# A nanobody against Euzebya purine nucleoside phosphorylase

The target was a protein from Euzebya annotated as a purine nucleoside phosphorylase, possibly one domain of it. The site comprised two neighbouring stretches of helix and loop, along with a few flanking residues. All structures and binding effects here were computed estimates that experiments would have to confirm.

Target sequence: MRYGFSTRAHGTTSDTVGQGDPVAARRALVAEIGHPDVPVALMRQVHGRTVATVGEDAGAGSAPDRRPEADGLVTTSPATALGVFVADCVPVLLSAGDAIGAVHAGRGGVALDVVGEAIEVLLADGHASADQVAAVIGPAIGPCCYEVPADMAADVVEATGLPNARARTSWGTPSLDLPGAVGDQLLARGVTRINRAGGCTRCEADTWFSHRATTMDATTFPAGRQIGVIVREDA

Starting nanobody, 116 residues: EVQLVESGGGQVETGGSLRLSCQASGSSKIIQVMAWFRQRPGKEREFVATIISLKDITTYGSSVKGRFTISRDNAKSTVYLQMNSLKPEDTAVYYCYAKERGRNSWGQGTQVTVSS

Numbering runs sequentially along each chain and follows no antibody scheme. Every nanobody residue discussed is numbered below 110, and every target residue above it.

The site centred on target E158 to R166 and D184 to T192. All three nanobody CDRs met it, and framework F37 and F47 packed against its edge. Each variant was compared with the working design, the best found up to that point.

## The CDR2 tip and the L187 patch

L54R replaced a CDR2 leucine that packed against target P163. The variant ranked far lower, and the model could not place it on the target with confidence. A proline ring offers a small nonpolar surface, which probably suited leucine better than a long, charged arginine.

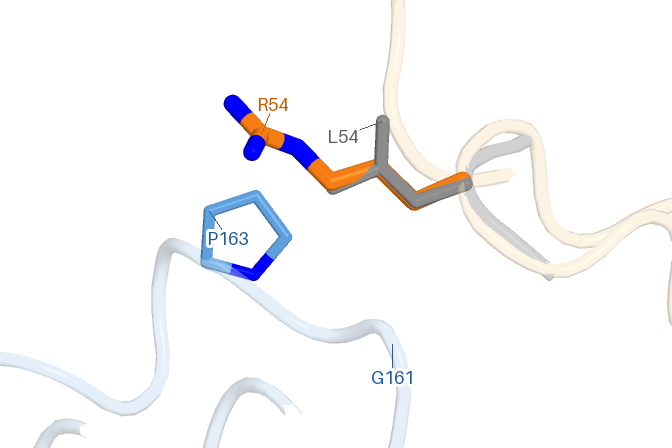
L54R near target G161 and P163, with the old side chain in gray, the new one in orange and target residues in blue. Only one of the repeated predictions is pictured each time, with dashes for its possible hydrogen bonds; the text follows the consensus of the predictions, so the two can differ.

V33R and K55Q were tried together. V33, in CDR1, had rested on target L187, while K55, in CDR2, had hydrogen-bonded to the backbone of E158 and packed on G161. By the model, this variant was much less likely to bind. No reliable pose emerged. Either a charge against L187 or the loss of the lysine could have been responsible.

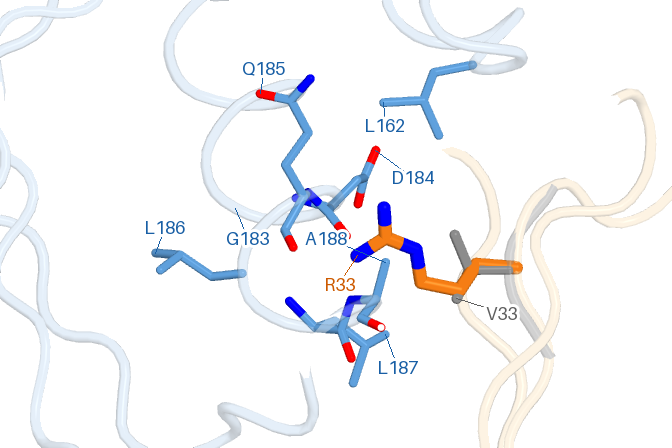
V33R laid onto the earlier design's pose, with target L162, D184, L187 and A188 among the residues shown.

V33I added one carbon to the valine that touched L187. The modelled interaction got stronger, and this became the working design. I33 kept L187 and also reached target L162 and D184. The larger side chain probably filled space between the site's two stretches while remaining nonpolar and branched.

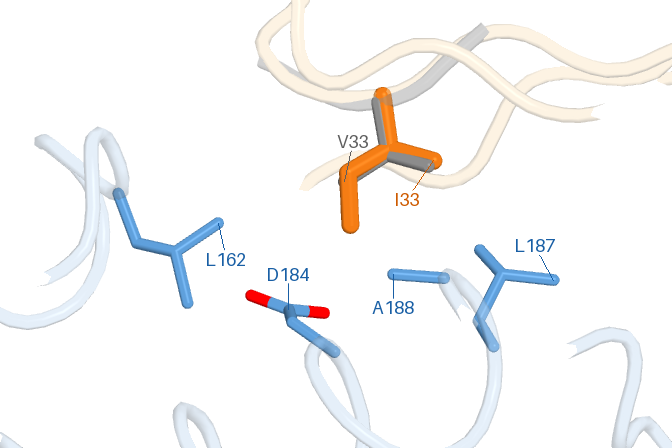
V33I among target L162, D184, L187 and A188.

I33K put lysine into that same spot among L162, D184 and L187. It ranked far lower, with no dependable pose. Although acidic D184 lay close by, it already paired with nanobody K99, and burying another charge between two leucines was probably costly. The same reasoning would fit the earlier arginine.

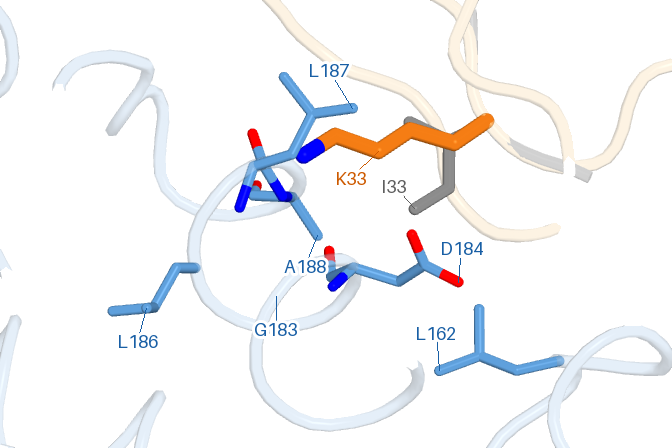
I33K laid onto the earlier design's pose, near target L162, D184, L187 and A188.

## Contacts along the two target stretches

The next variant combined I57Y, at a CDR2 residue that only grazed target T160, with Y97H, at a CDR3 residue that packed on L187. The modelled interaction got much weaker. Y57 formed a hydrogen bond to target R189, H97 still touched L187, and K55 shifted its backbone hydrogen bond from E158 to A159. The smaller, more polar histidine may have covered L187 less well, or the new tyrosine may have displaced CDR2, but the two effects could not be separated.

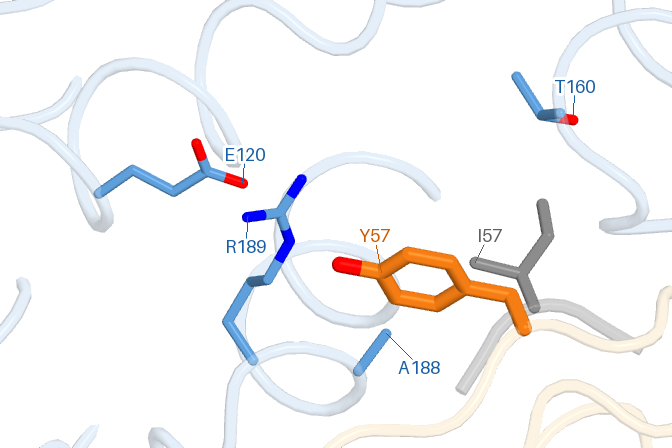
I57Y with target E120, T160, A188 and R189.

Q32V changed a CDR1 glutamine that packed on target L162, P163 and N164 and hydrogen-bonded to both the N164 backbone and D184. This variant ranked far lower. V32 retained only the packing on N164, and neighbouring I33 lost L162. Valine lacks glutamine's reach and its amide, so it presumably could not bridge the two stretches.

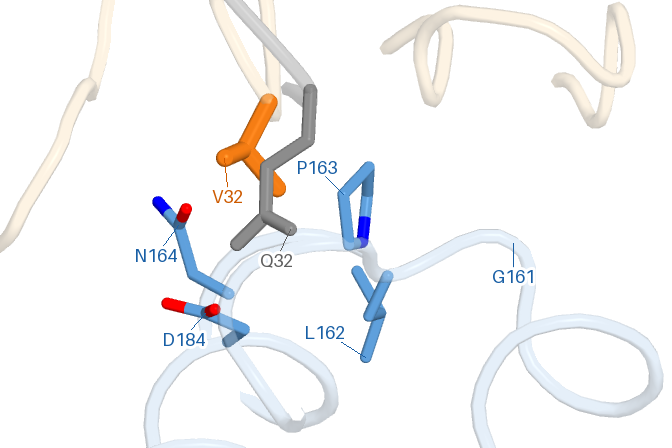
Q32V beside target G161 to N164 and D184.

S28T and I30G altered two CDR1 residues with no steady hold on the target. The ranking was essentially unchanged, and neither mutation was kept. T28 remained out of contact and G30 only brushed N164, consistent with both lying outside the core of the interface.

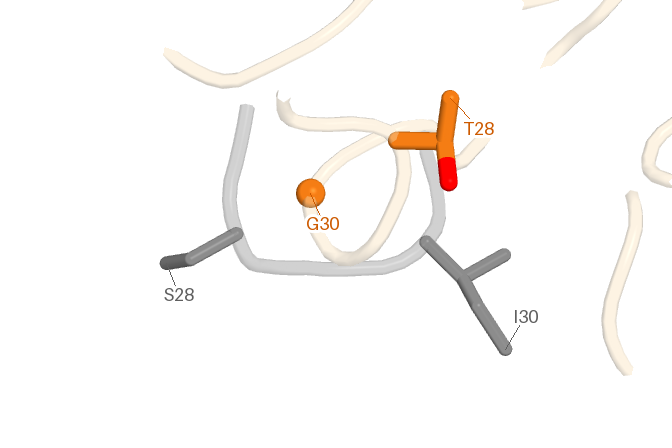
I30G and S28T, with no target residue close enough to be drawn.

I52L was paired with R101Q. In the working design, CDR2 I52 packed on target G161, L162 and A188, while CDR3 R101 packed on N164 and hydrogen-bonded to the backbone at N164 and R166. The model judged the variant less likely to bind. L52 no longer reached A188, and Q101 lost the hydrogen bonds, keeping just a faint touch on N164. Leucine's different branching and glutamine's shorter reach could each have contributed.

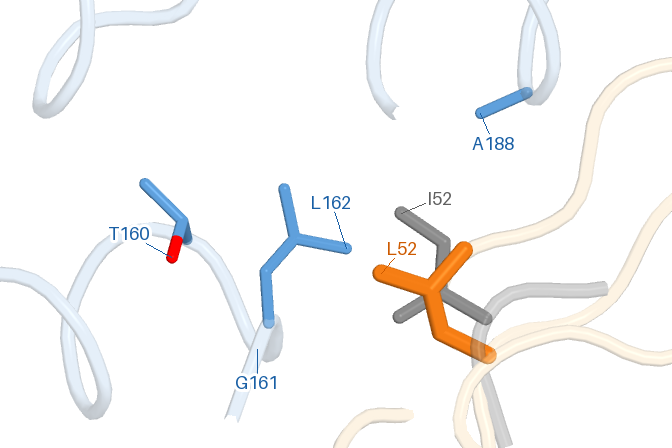
I52L with target T160, G161, L162 and A188.

## Between N164 and D184

Q32K replaced the glutamine that linked N164 to D184, and E100T changed a CDR3 glutamate that scarcely met N164. The variant ranked far lower and had no trustworthy pose. Lysine might have paired with D184, but it cannot both donate and accept hydrogen bonds as an amide does. That made Q32K the likelier cause, though it was not tested alone.

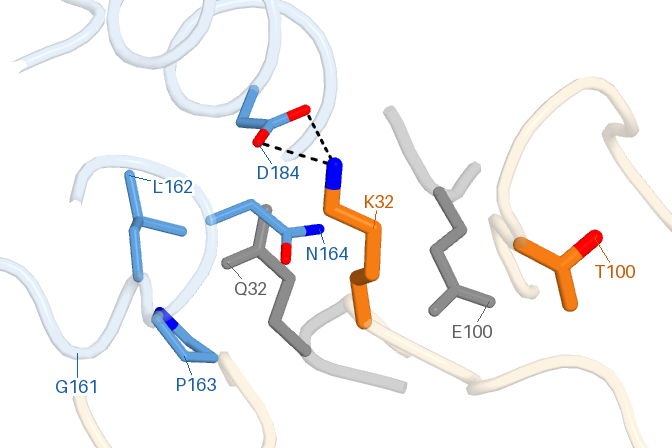
Q32K and E100T, with target G161 to N164 and D184.

Q32E swapped the same bridging amide for an acid of similar shape, alongside I57K at the residue that grazed T160. The modelled interaction became much weaker. E32 kept the packing and the bond to the N164 backbone, and added another hydrogen bond to N164, but now faced D184 with a like charge. K57 formed a salt bridge with target D113 while sitting near positively charged R189. Repulsion at either position may have outweighed the new bonds.

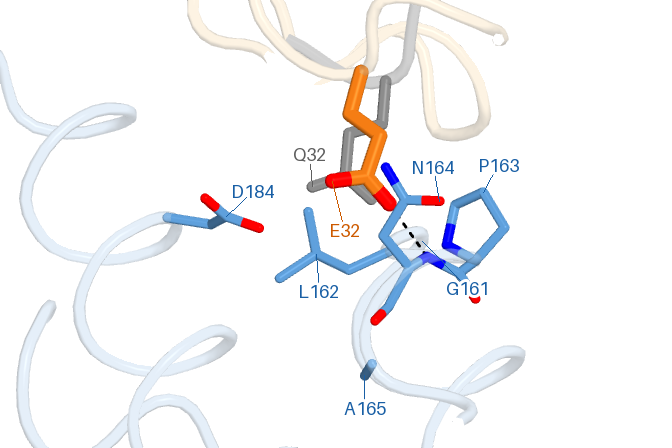
Q32E near target G161 to A165 and D184.

Q32Y and K55S replaced both the glutamine at N164 and D184 and the lysine at the E158 backbone. By the model, binding became much less likely. No pose was well defined. Tyrosine may have been too bulky for the glutamine's place, and serine too short for the lysine's, leaving the cause unresolved.

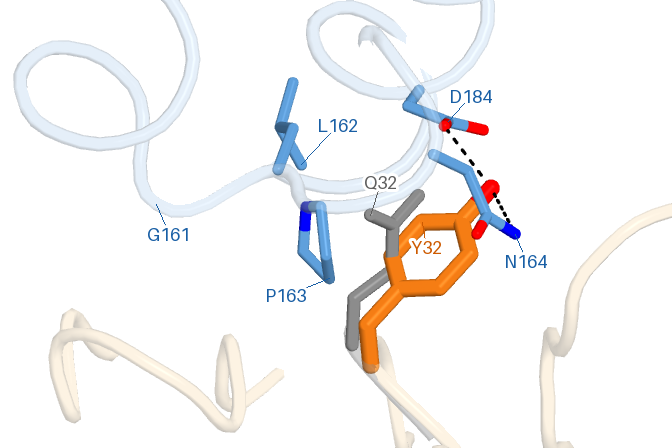
Q32Y beside target G161 to N164 and D184.

## The rim and the flanking contacts

S28T appeared again, this time with S53V in CDR2. Neither serine had made steady contact with the target. The variant ranked higher and became the working design, carrying both mutations along with V33I. T28 and V53 also stayed clear of the target, but I30 now packed on P163. The two branched side chains may have subtly reshaped or steadied the loops. The contacts did not establish this, and neither mutation could be credited alone.

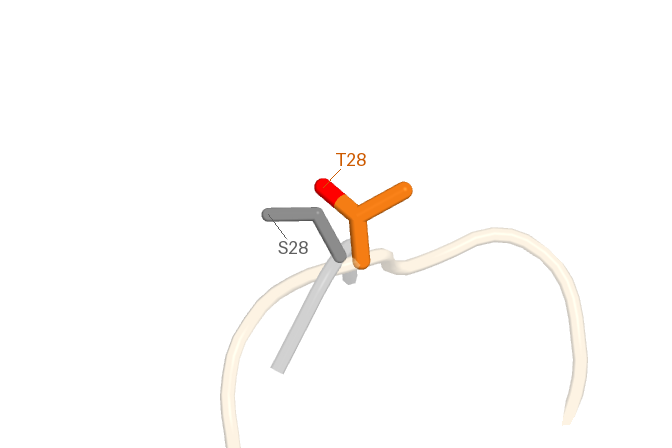
S28T, with no target residue near enough to be drawn.

N104D introduced a negative charge at a CDR3 position that had no lasting contact with the target. The modelled interaction stayed about the same, and the mutation was dropped. D104 made no steady contact either, so its charge probably had little to act on.

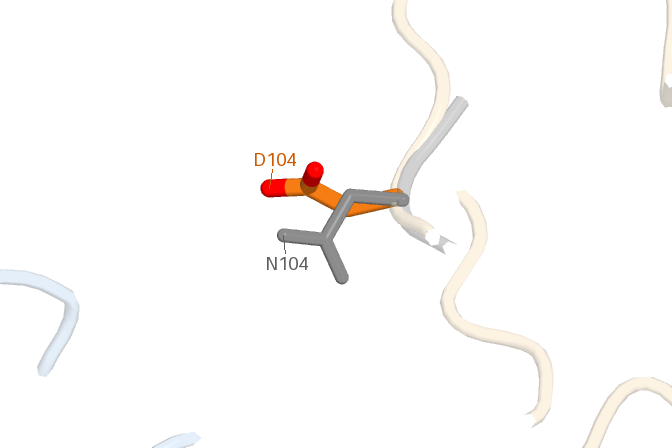
N104D, with no target residue close enough to appear.

D56G and E100L removed two acidic side chains, one in CDR2 with no steady target contact and one that brushed N164. The variant ranked about level with the working design and was not adopted. G56 stayed out of contact, and L100 touched N164 just as lightly. I30 lost its packing on P163, which suggested that this contact was not essential and might not explain the earlier gain.

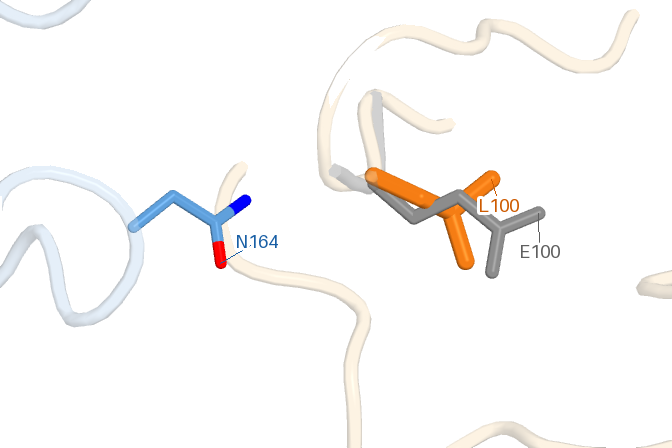
E100L next to target N164.

Y97W enlarged the aromatic residue that lay against L187. By the model, the variant was about as likely to bind as before, so tyrosine was retained. W97 still packed on L187, while I33 traded L187 for A188. The larger ring seemed to redistribute the packing without improving it.

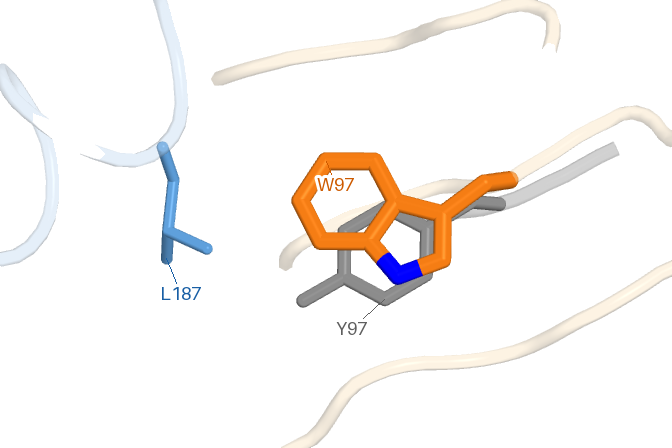
Y97W against target L187.

K55D reversed the charge of the lysine that bonded to the E158 backbone and packed on G161. It ranked far lower, and the model found no convincing pose. Aspartate is short, cannot donate a side-chain hydrogen bond to a backbone carbonyl, and would have brought negative charge near acidic E158. A need for a long, positive donor would also fit the glutamine and serine variants, although both carried a second mutation.

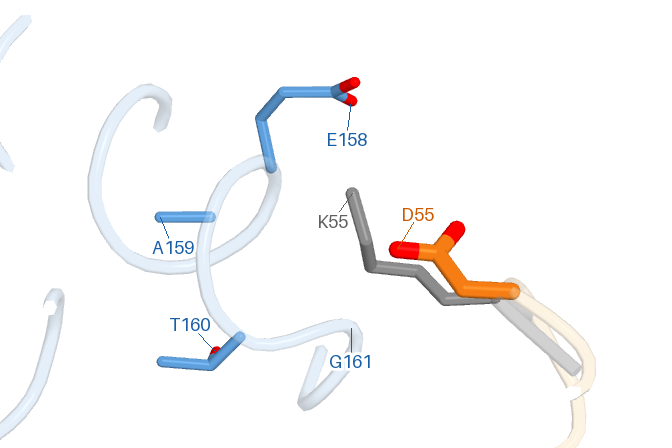
K55D laid onto the earlier design's pose, beside target E158, A159, T160 and G161.

## The complex as a whole

The best design carried S28T, V33I and S53V. It ranked far higher than the starting nanobody, and its interface was predicted with confidence.

Final sequence: EVQLVESGGGQVETGGSLRLSCQASGSTKIIQIMAWFRQRPGKEREFVATIIVLKDITTYGSSVKGRFTISRDNAKSTVYLQMNSLKPEDTAVYYCYAKERGRNSWGQGTQVTVSS

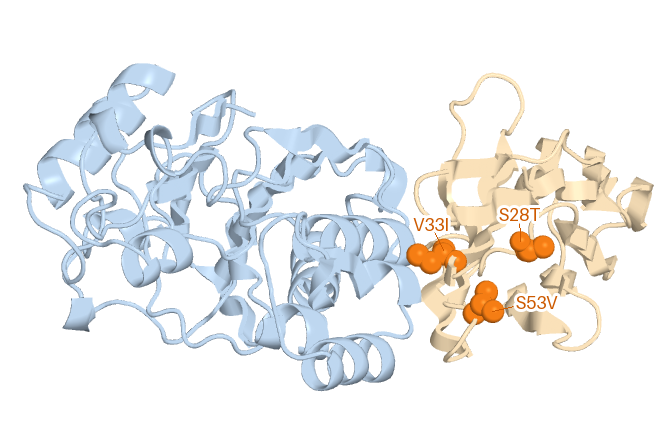
The whole final complex, with the target in pale blue, the nanobody in pale orange and the side chains that differ from the start as orange spheres.

## What the predictions favored at this site

The predictions favored nonpolar packing framed by well-placed hydrogen bonds. Nanobody position 33 did best with isoleucine against target L162, D184 and L187, and position 97 accepted tyrosine or tryptophan on L187. Position 32 favored glutamine, whose neutral amide linked N164 to D184. Position 54 favored leucine over arginine on P163, and position 55 favored lysine at the E158 backbone. I52 and R101 also looked worth keeping, though they were only changed together.

Several contacts went untested. Nanobody K99 formed a salt bridge with target D184, T50 and T59 bonded to the A188 backbone, and F37 and F47 packed on the R189 to T192 loop. Framework E46 remained close to the like-charged target D131.

The model disfavored lysine at 33, arginine at 54, aspartate at 55 and every variant that replaced Q32. New polar bonds from position 57 came only in much lower-ranked pairs. Positions 28, 30, 53, 56, 100 and 104 tolerated the substitutions made away from the core contacts, with T28 and V53 together the one favored change among them.